# Substitutions in a minibinder against a Bacillales protein-tyrosine-phosphatase

The starting design was a 91-residue minibinder with four helices, and it could not be placed with confidence on its target, a protein-tyrosine-phosphatase from Bacillales. Every structure and binding outcome described here was predicted by computation, and none was measured.

Target sequence: MVSVLFVCLGNICRSPMAEAIFRAKVKAGNLEGVIEVDSAGTGDWHTGKKPHEGTLSILSENNIDSDGLKARQFTAEDREYDYIVAMDSSNEQHVMEMLEKEHHGKVFKLLSLIEESDLQDVPDPYYTGNFQEVYELVETGCGLLLNKIIKDNGLKEGNTYGKQ

Starting binder sequence: MSEELRRLAKGAFEILRERGNEEARRFADWMLRHLDLFEEYPVPYGPPLRDFLRENGFEELAERVERVIKEDSEEYRERLAAAIRRARAAQ

The two are predicted to dock like this:
């Protein structure tokens, strides 16, 4: 019953990548019955579209399932998610402006989970062309996120493997 | 920071809102209403702005946007490389 939402600008590059990576980690930990995940964009111009081909390619290269990923806009109804994870500062600020203050405590940036890091924003791979480096950042953040959620909720992995 | 990108982008969004196809107008209208969200980190809208400009026939403006993005990016890329190294070491 723990729900996680990843949010970026267009919901075709960063947040669907994070959704797919995180879902794979949840599955690997046998937590699919306990943790659910989705993604959304703060903008609406890509609604209904599949992820960017670069995102699909990097997921495929890493044997991560991307079936069913489809862009949608973040709305006020998304306040019901337990964790609202922004990719960058503009995403975080927009979500904060849409939600009442009582929900602000569950909104944070993915990279804020990396201790003592100056980098708080996941870069847009559409700009850099480097989907591999974005994949590495998001994969690291998602691993830390899963550990946080397990600890916060007193969850127990079925068979612990591959965790660092 | 990216004063040039911000000024160029606003003008480009206004052009797309007025003269772009439906998708470009929706994008531009949204961006113009939320421009303050990107004061410190404008990079996320650069690539979609460039692409909408090209798709709607504004190639020279798209090239200007691309040049400004490249000029802004070097310091950020150095910080990104350092952050990636730290993130990988934490794994």
């Amino acid at each position: 019953m723990v729900s996680v939402l990843f949010v970026c600008l267009g919901n075709i590059c960063r947040s669907p990548m994070a959704e797919a990576i995180f879902r794979a980690k949840v599955k690997a930990g046998n937590l699919e019955g306990v943790i659910e995940v989705d993604s959304a964009g703060t903008g609406d111009w890509h609604t209904g579209k599949k992820p960017h081909e670069g995102t699909l390619s990097i997921l495929s290269e890493n044997n991560i399932d991307s079936d069913g990923l489809k862009a949608r806009q973040f709305t006020a109804e998304d306040r019901e998610y337990d964790y609202i994870v922004a990719m960058d500062s503009s995403n975080e600020q927009h979500v904060m402006e849409m939600l009442e203050k009582e929900h602000h405590g569950k909104v944070f940036k993915l990279l804020s989970l990396i201790e003592e890091s100056d980098l708080q924003d996941v870069p847009d791979p559409y700009y850099t062309g480097n989907f591999q480096e974005v994949y590495e950042l998001v994969e690291t953040g998602c691993g830390l996120l899963l550990n946080k959620i397990i600890k916060d909720n007193g969850l127990k992995e079925g068979n612990t493997y591959g965790k660092q | 920071m990216s004063e040039e990108l911000r000024r160029l982008a606003k003008g480009a969004f206004e052009i797309l809102r007025e003269r772009g196809n439906e998708e470009a107008r929706r994008f531009a209208d949204w961006m113009l209403r939320h421009l303050d969200l990107f004061e410190e980190y404008p990079v996320p809208y650069g690539p979609p702005l460039r692409d909408f400009l090209r798709e709607n026939g504004f190639e020279e403006l798209a090239e200007r946007v691309e040049r400004v993005i490249k000029e802004d990016s070097e310091e950020y890329r150095e910080r990104l490389a350092a952050a990636i190294r730290r993130a990988r070491a934490a794994q």

Each trial introduced substitutions into the best binder so far, called the working design, and was compared with it.

## Helix 2 and the neighbouring helices

In trial 1, as a result of W30F+D51W, predicted affinity was neither gained nor lost. The variant did, however, adopt a defined pose. Binder Phe30, in helix 2, packed against target Leu9, Thr42, Gly43, Trp45 and His94, while binder Trp51, in helix 3, met target Tyr126. These contacts did not translate into an advantage, and the starting design was retained.

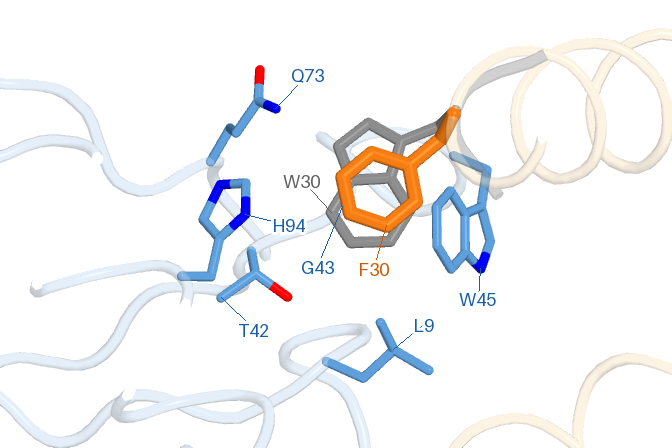
W30F among target Leu9, Thr42, Gly43, Trp45, Gln73 and His94, with the old side chain gray, the new one orange and target residues blue. Throughout, dashed lines are the polar contacts of just the one model drawn; the text follows the consensus of the predictions, so the two can differ.

Trial 2 examined E23D+H34Q, which diminished predicted binding. Both lay in helix 2, one shortening an acidic side chain and the other replacing a ring with an amide. With no reliable pose before or after, contacts could not explain the decline, and the pair was dropped.

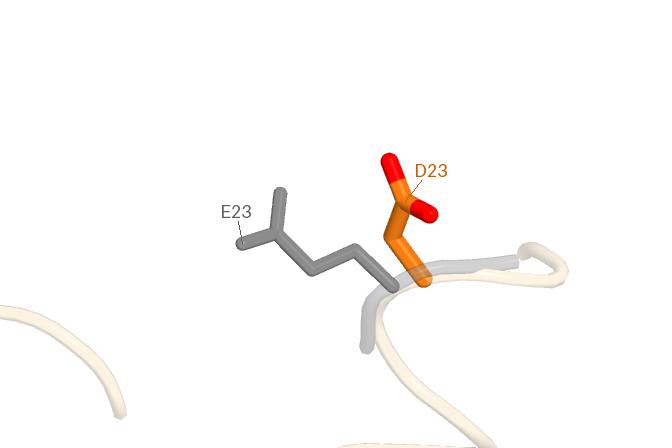
E23D, with the old binder laid onto the new pose and no target residue close enough to draw.

In trial 3, L37V+Y76F was predicted to leave binding about unchanged. The substitutions shortened a hydrophobic side chain in helix 2 and removed a hydroxyl in helix 4. Placement remained uncertain, and neither was kept.

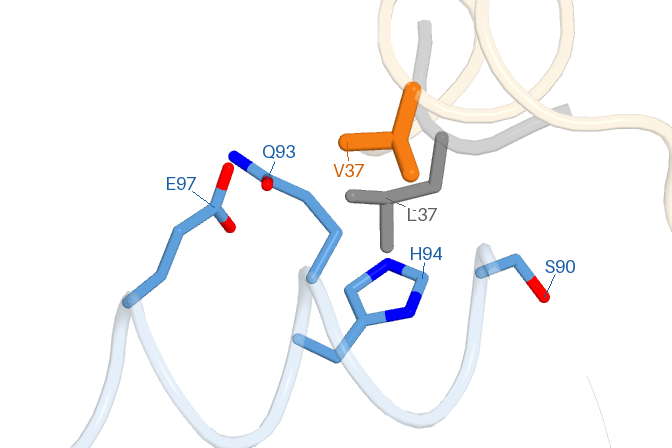
L37V with target Ser90, Gln93, His94 and Glu97.

The R26E+H34I variant of trial 4 was predicted to bind less tightly than the working design. It reversed a charge and introduced a branched hydrophobic side chain, both in helix 2. No dependable pose emerged to show which mattered, and it was discarded.

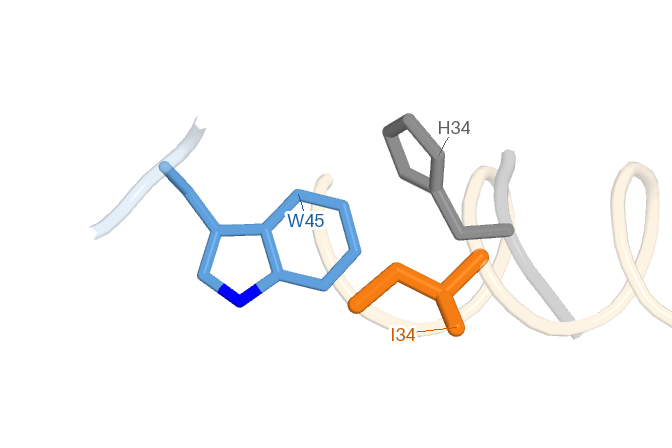
H34I near target Trp45, with the old binder laid onto the new pose.

With H34I+F52P+A87Y in place in trial 5, modelled binding was weaker than for the working design. Proline may have disrupted binder helix 3, but the pose was again unresolved, and the changes in helices 2 and 4 could also have contributed. None was retained.

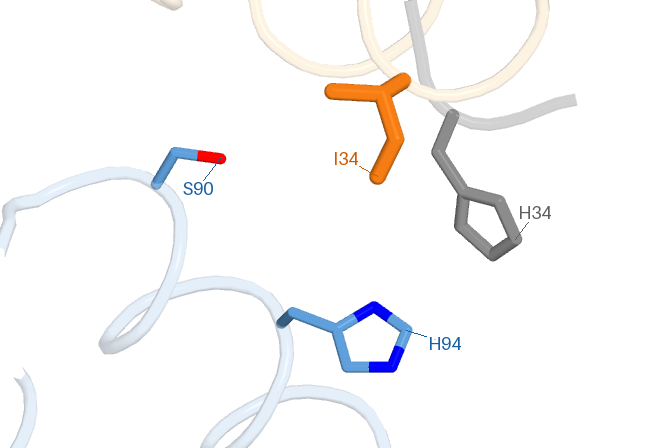
H34I with target Ser90 and His94.

With W30F+I69P, tested in trial 6, the binder was predicted to rank above the working design. Binder Phe30 again settled against target Leu9, Thr42, Gly43, Trp45 and His94, whereas binder Pro69, in helix 4, made no consistent contact. The recurrence of this arrangement suggested that phenylalanine fitted the pocket better than the bulkier tryptophan, although W30F was never tested alone. The variant became the working design.

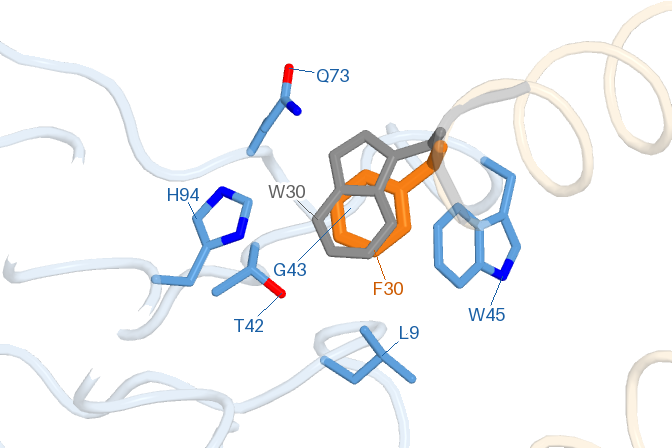
W30F surrounded by target Leu9, Thr42, Gly43, Trp45, Gln73 and His94.

## Helix 4 and accompanying sites in helix 2

In trial 7, Y76I+R79M resulted in a large loss of predicted affinity. Binder Tyr76 had lightly touched target Leu119 and Pro123, and binder Arg79 had donated a hydrogen bond to the backbone of target Asp118. Methionine cannot supply that bond, and isoleucine has less reach than tyrosine. Either change could have contributed to the loss of a defined pose, and both were rejected.

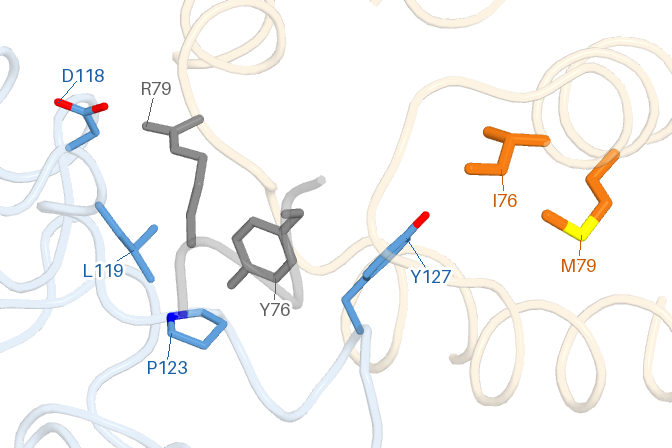
R79M and Y76I with target Asp118, Leu119, Pro123 and Tyr127, the variant laid onto the earlier pose.

Trial 8 examined E23D+A83E+R88P, and predicted binding fell sharply. Binder Glu23 had formed a salt bridge with target Lys49, binder Ala83 had packed on target Leu119, and binder Arg88 had paired with target Glu136. The variant shortened the first partner, placed a charge beside a hydrophobic residue and exchanged the arginine for a helix breaker. The pose became uncertain, the individual effects could not be separated, and the set was dropped.

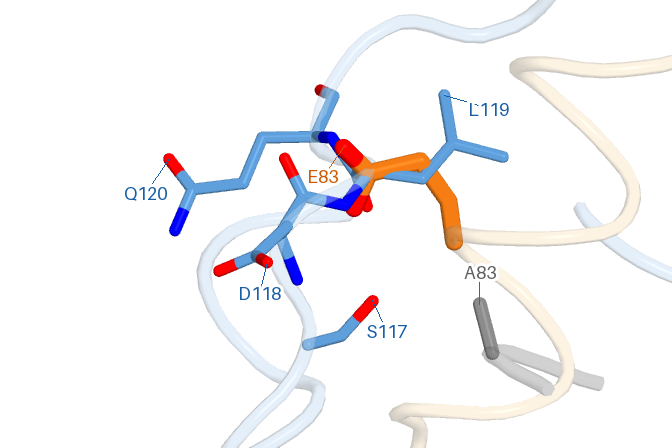
A83E beside target Ser117, Asp118, Leu119 and Gln120, the variant laid onto the earlier pose.

In trial 9, P69I+A87V was predicted to strengthen binding. The restored binder Ile69 packed on target Tyr127, as did binder Ser73 and Tyr76, while binder Lys70 and Glu71 lost their contacts with it. Binder Val87 only grazed target Ser117, whereas alanine had packed on target Ile114 and Thr140, and binder Arg79 lost its backbone hydrogen bond. Helix 4 thus appeared to have reseated, perhaps helped by removal of the proline. Both substitutions were carried forward.

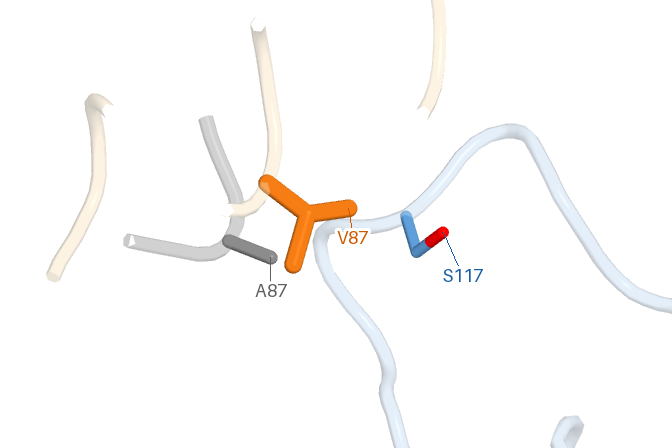
A87V near target Ser117, with the old binder laid onto the new pose.

The L37Q+V87E variant of trial 10 was predicted to bind far less tightly than the working design. Binder Leu37 had packed on target Gln93 and His94, and binder Val87 had lain at the edge of target Ser117. Polar replacements plausibly cost hydrophobic packing, and the glutamate added negative charge near an acidic stretch of the target. No reliable pose remained, and the variant was discarded.

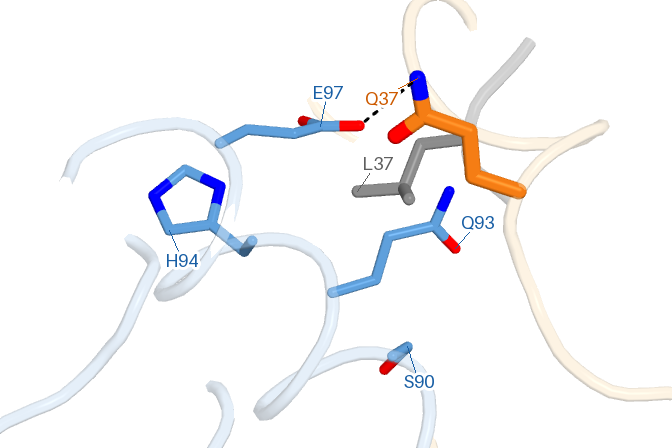
L37Q with target Ser90, Gln93, His94 and Glu97.

## Helices 2 and 3 and the interface margins

With P47E+F58L+E78R in place in trial 11, modelled binding was stronger than for the working design. Binder Pro47, in helix 3, had packed on target Tyr126 and Tyr127; glutamate kept only the latter. Neither binder position 58 nor 78 made steady contact before or after. The pose shifted, bringing binder Tyr45 onto target Leu9 and Ser90, but also binder Asp36 near the like charge of target Glu97. Binder Pro48 and Asp51 left target Tyr126, and binder Pro44 left target Tyr127. The gain may have come from this repositioning, and all three substitutions were kept.

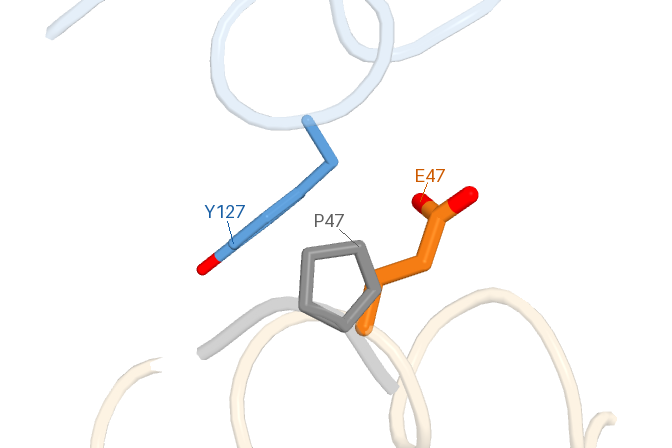
P47E beside target Tyr127, with the old binder laid onto the new pose.

With L32E+V68I, in trial 12, the binder was predicted to rank above the working design. Neither position, in helices 2 and 4 respectively, touched the target consistently before or after. Binder Val87 and Arg88 lost packing on target Glu136, and the intermittent hydrogen bond from binder Arg79 was lost again. The contacts did not explain the gain, though an effect on the binder's own fold was possible. This pair was carried forward.

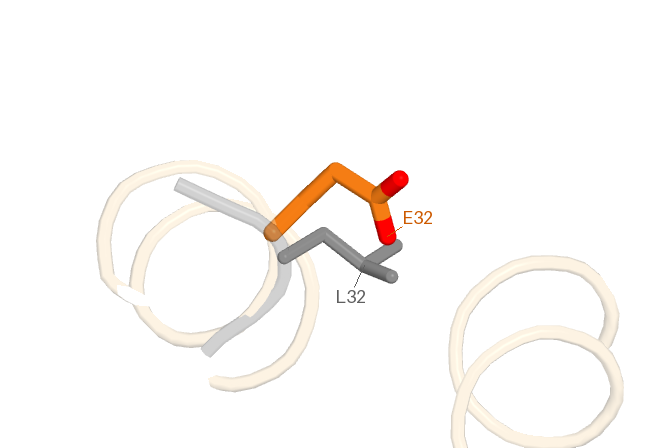
L32E, with no target residue close enough to draw.

In trial 13, as a result of E23Q+R26H, predicted affinity was lost. Both binder positions still packed on target Trp45. Binder Gln23 exchanged the salt bridge to target Lys49 for hydrogen bonds to target Lys49, His46 and the Trp45 backbone, while binder His26 hydrogen-bonded to target Asp44. These new bonds apparently did not make up for the charges removed opposite target Lys49 and Asp44, and the working design was retained.

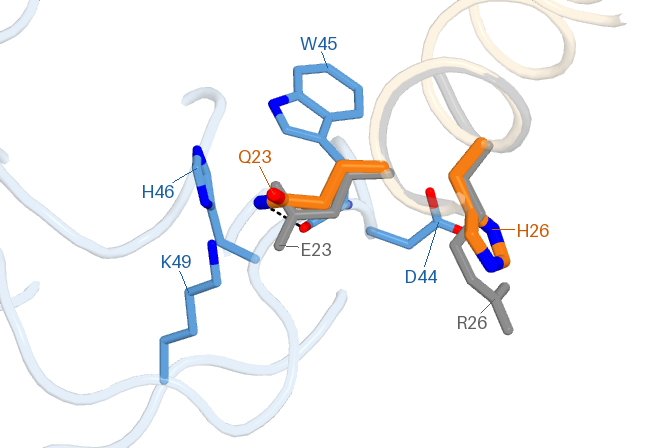
E23Q and R26H with target Asp44, Trp45, His46 and Lys49.

Trial 14 examined E40Q+R50M, which enhanced predicted binding. Binder Gln40 brushed target Gln93, where glutamate had made no steady contact, and binder Met50 gave up the arginine's slight contact with target Tyr127. Binder Arg79 regained its bond to the backbone of target Asp118, while binder Tyr76 left target Pro123. Removing an acid near an acidic target may have helped, but these marginal contacts offered no firm explanation. The variant became the working design.

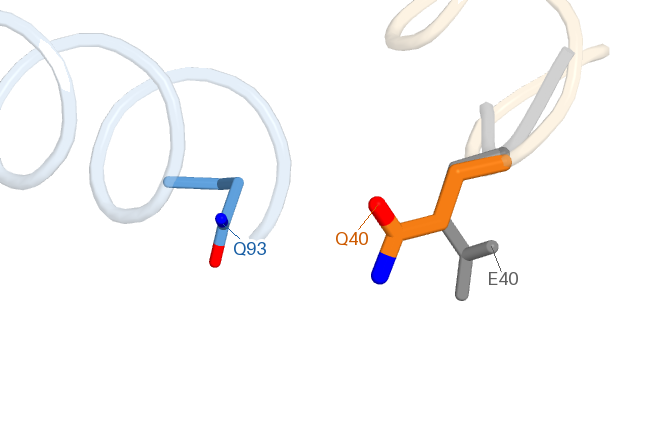
E40Q next to target Gln93.

## The loop after helix 2 and the aromatic positions

In trial 15, Q40R+Y41K+P44Q was predicted to weaken binding greatly. Binder Tyr41, in the loop, had covered target Ser89, Ser90 and Gln93, with binder Pro44 also on target Ser90 and binder Gln40 grazing target Gln93. Replacing the two rings with flexible polar chains probably removed a shaped packing surface, although the new arginine could also have contributed. The pose was no longer defined, and the substitutions were rejected.

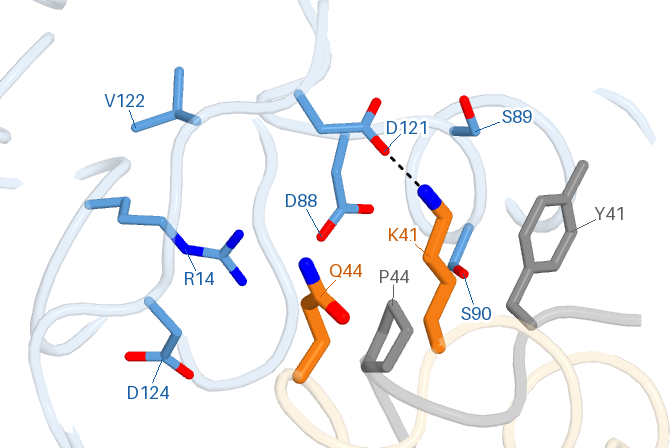
P44Q and Y41K with target Arg14, Asp88, Ser89, Ser90, Asp121, Val122 and Asp124.

The F30Y+Y76T variant of trial 16 was predicted to bind much less tightly than the working design. Binder Tyr30 preserved the phenylalanine's packing and added hydrogen bonds to target Thr42 and His94. Binder Thr76, however, lost the tyrosine's packing on target Leu119 and Asp121 and its hydrogen bond to the latter. Binder Ala83 gained contact with target Leu119, but binder Arg79 lost its hold on target Asp118 and Leu119, and binder Arg86 its salt bridge to target Glu116. These losses pointed to helix 4, though a cost of burying the new hydroxyl at position 30 could not be excluded. The variant was dropped.

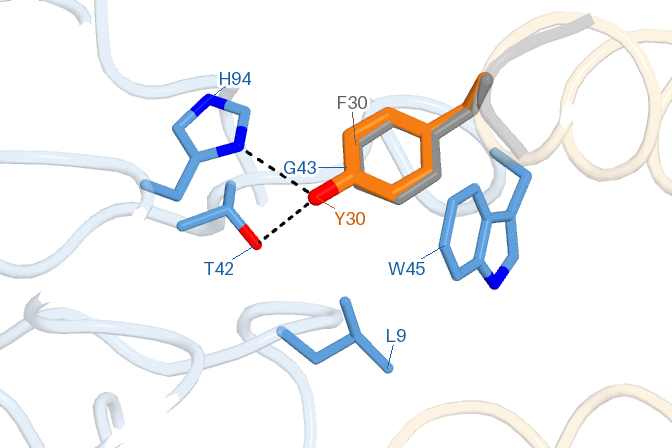
F30Y among target Leu9, Thr42, Gly43, Trp45 and His94.

## The complete interface

The best design came from trial 14 and carried W30F+L32E+E40Q+P47E+R50M+F58L+V68I+E78R+A87V. It was predicted to bind far better than the starting design, with a confidently placed interface.

Final binder sequence: MSEELRRLAKGAFEILRERGNEEARRFADFMERHLDLFEQYPVPYGEPLMDFLRENGLEELAERVERIIKEDSEEYRRRLAAAIRRVRAAQ

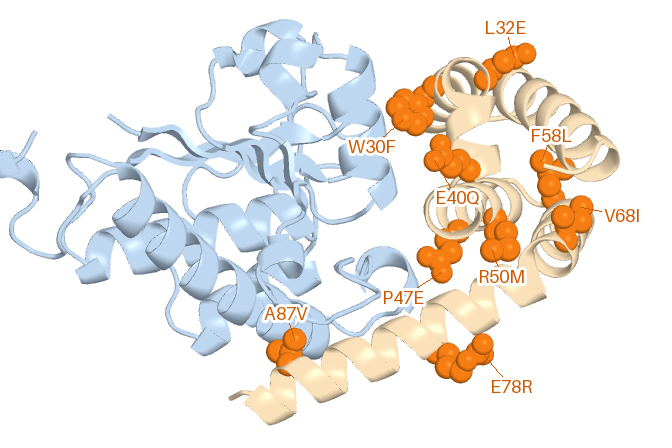
The final complex, with the target pale blue, the binder pale orange and side chains that differ from the start as orange spheres.

In helix 2, the predictions favored phenylalanine at binder position 30, in the pocket formed by target Leu9, Thr42, Gly43, Trp45 and His94. Binder Phe27 and, from helix 3, Phe52 added packing on target Trp45, flanked by salt bridges from binder Glu23 to target Lys49 and from binder Arg26 to target Asp44. Binder His34, Leu37, Tyr41, Pro44 and Tyr45 supplied rings and hydrophobic surface along the target helix from Ser89 to Glu97, while binder Glu47, Pro48 and Asp51 rested on target Tyr127.

In helix 4, they favored an aromatic side chain at binder position 76 and hydrophobic Leu80, Ile84 and Val87, together covering target Leu119, Pro123, Leu137 and Thr140. Binder Arg79, Arg86 and Arg88 engaged the target's Asp118 backbone, Glu116 and Glu136, respectively.

Because substitutions were always tested together, the cautions apply to combinations. The predictions disfavored variants that neutralized binder positions 23 and 26, put polar side chains at 37, 41 and 44, removed the ring at 76, or added acids at 83 or 87. Extra hydrogen bonds did not rescue variants that gave up charge pairing or aromatic packing.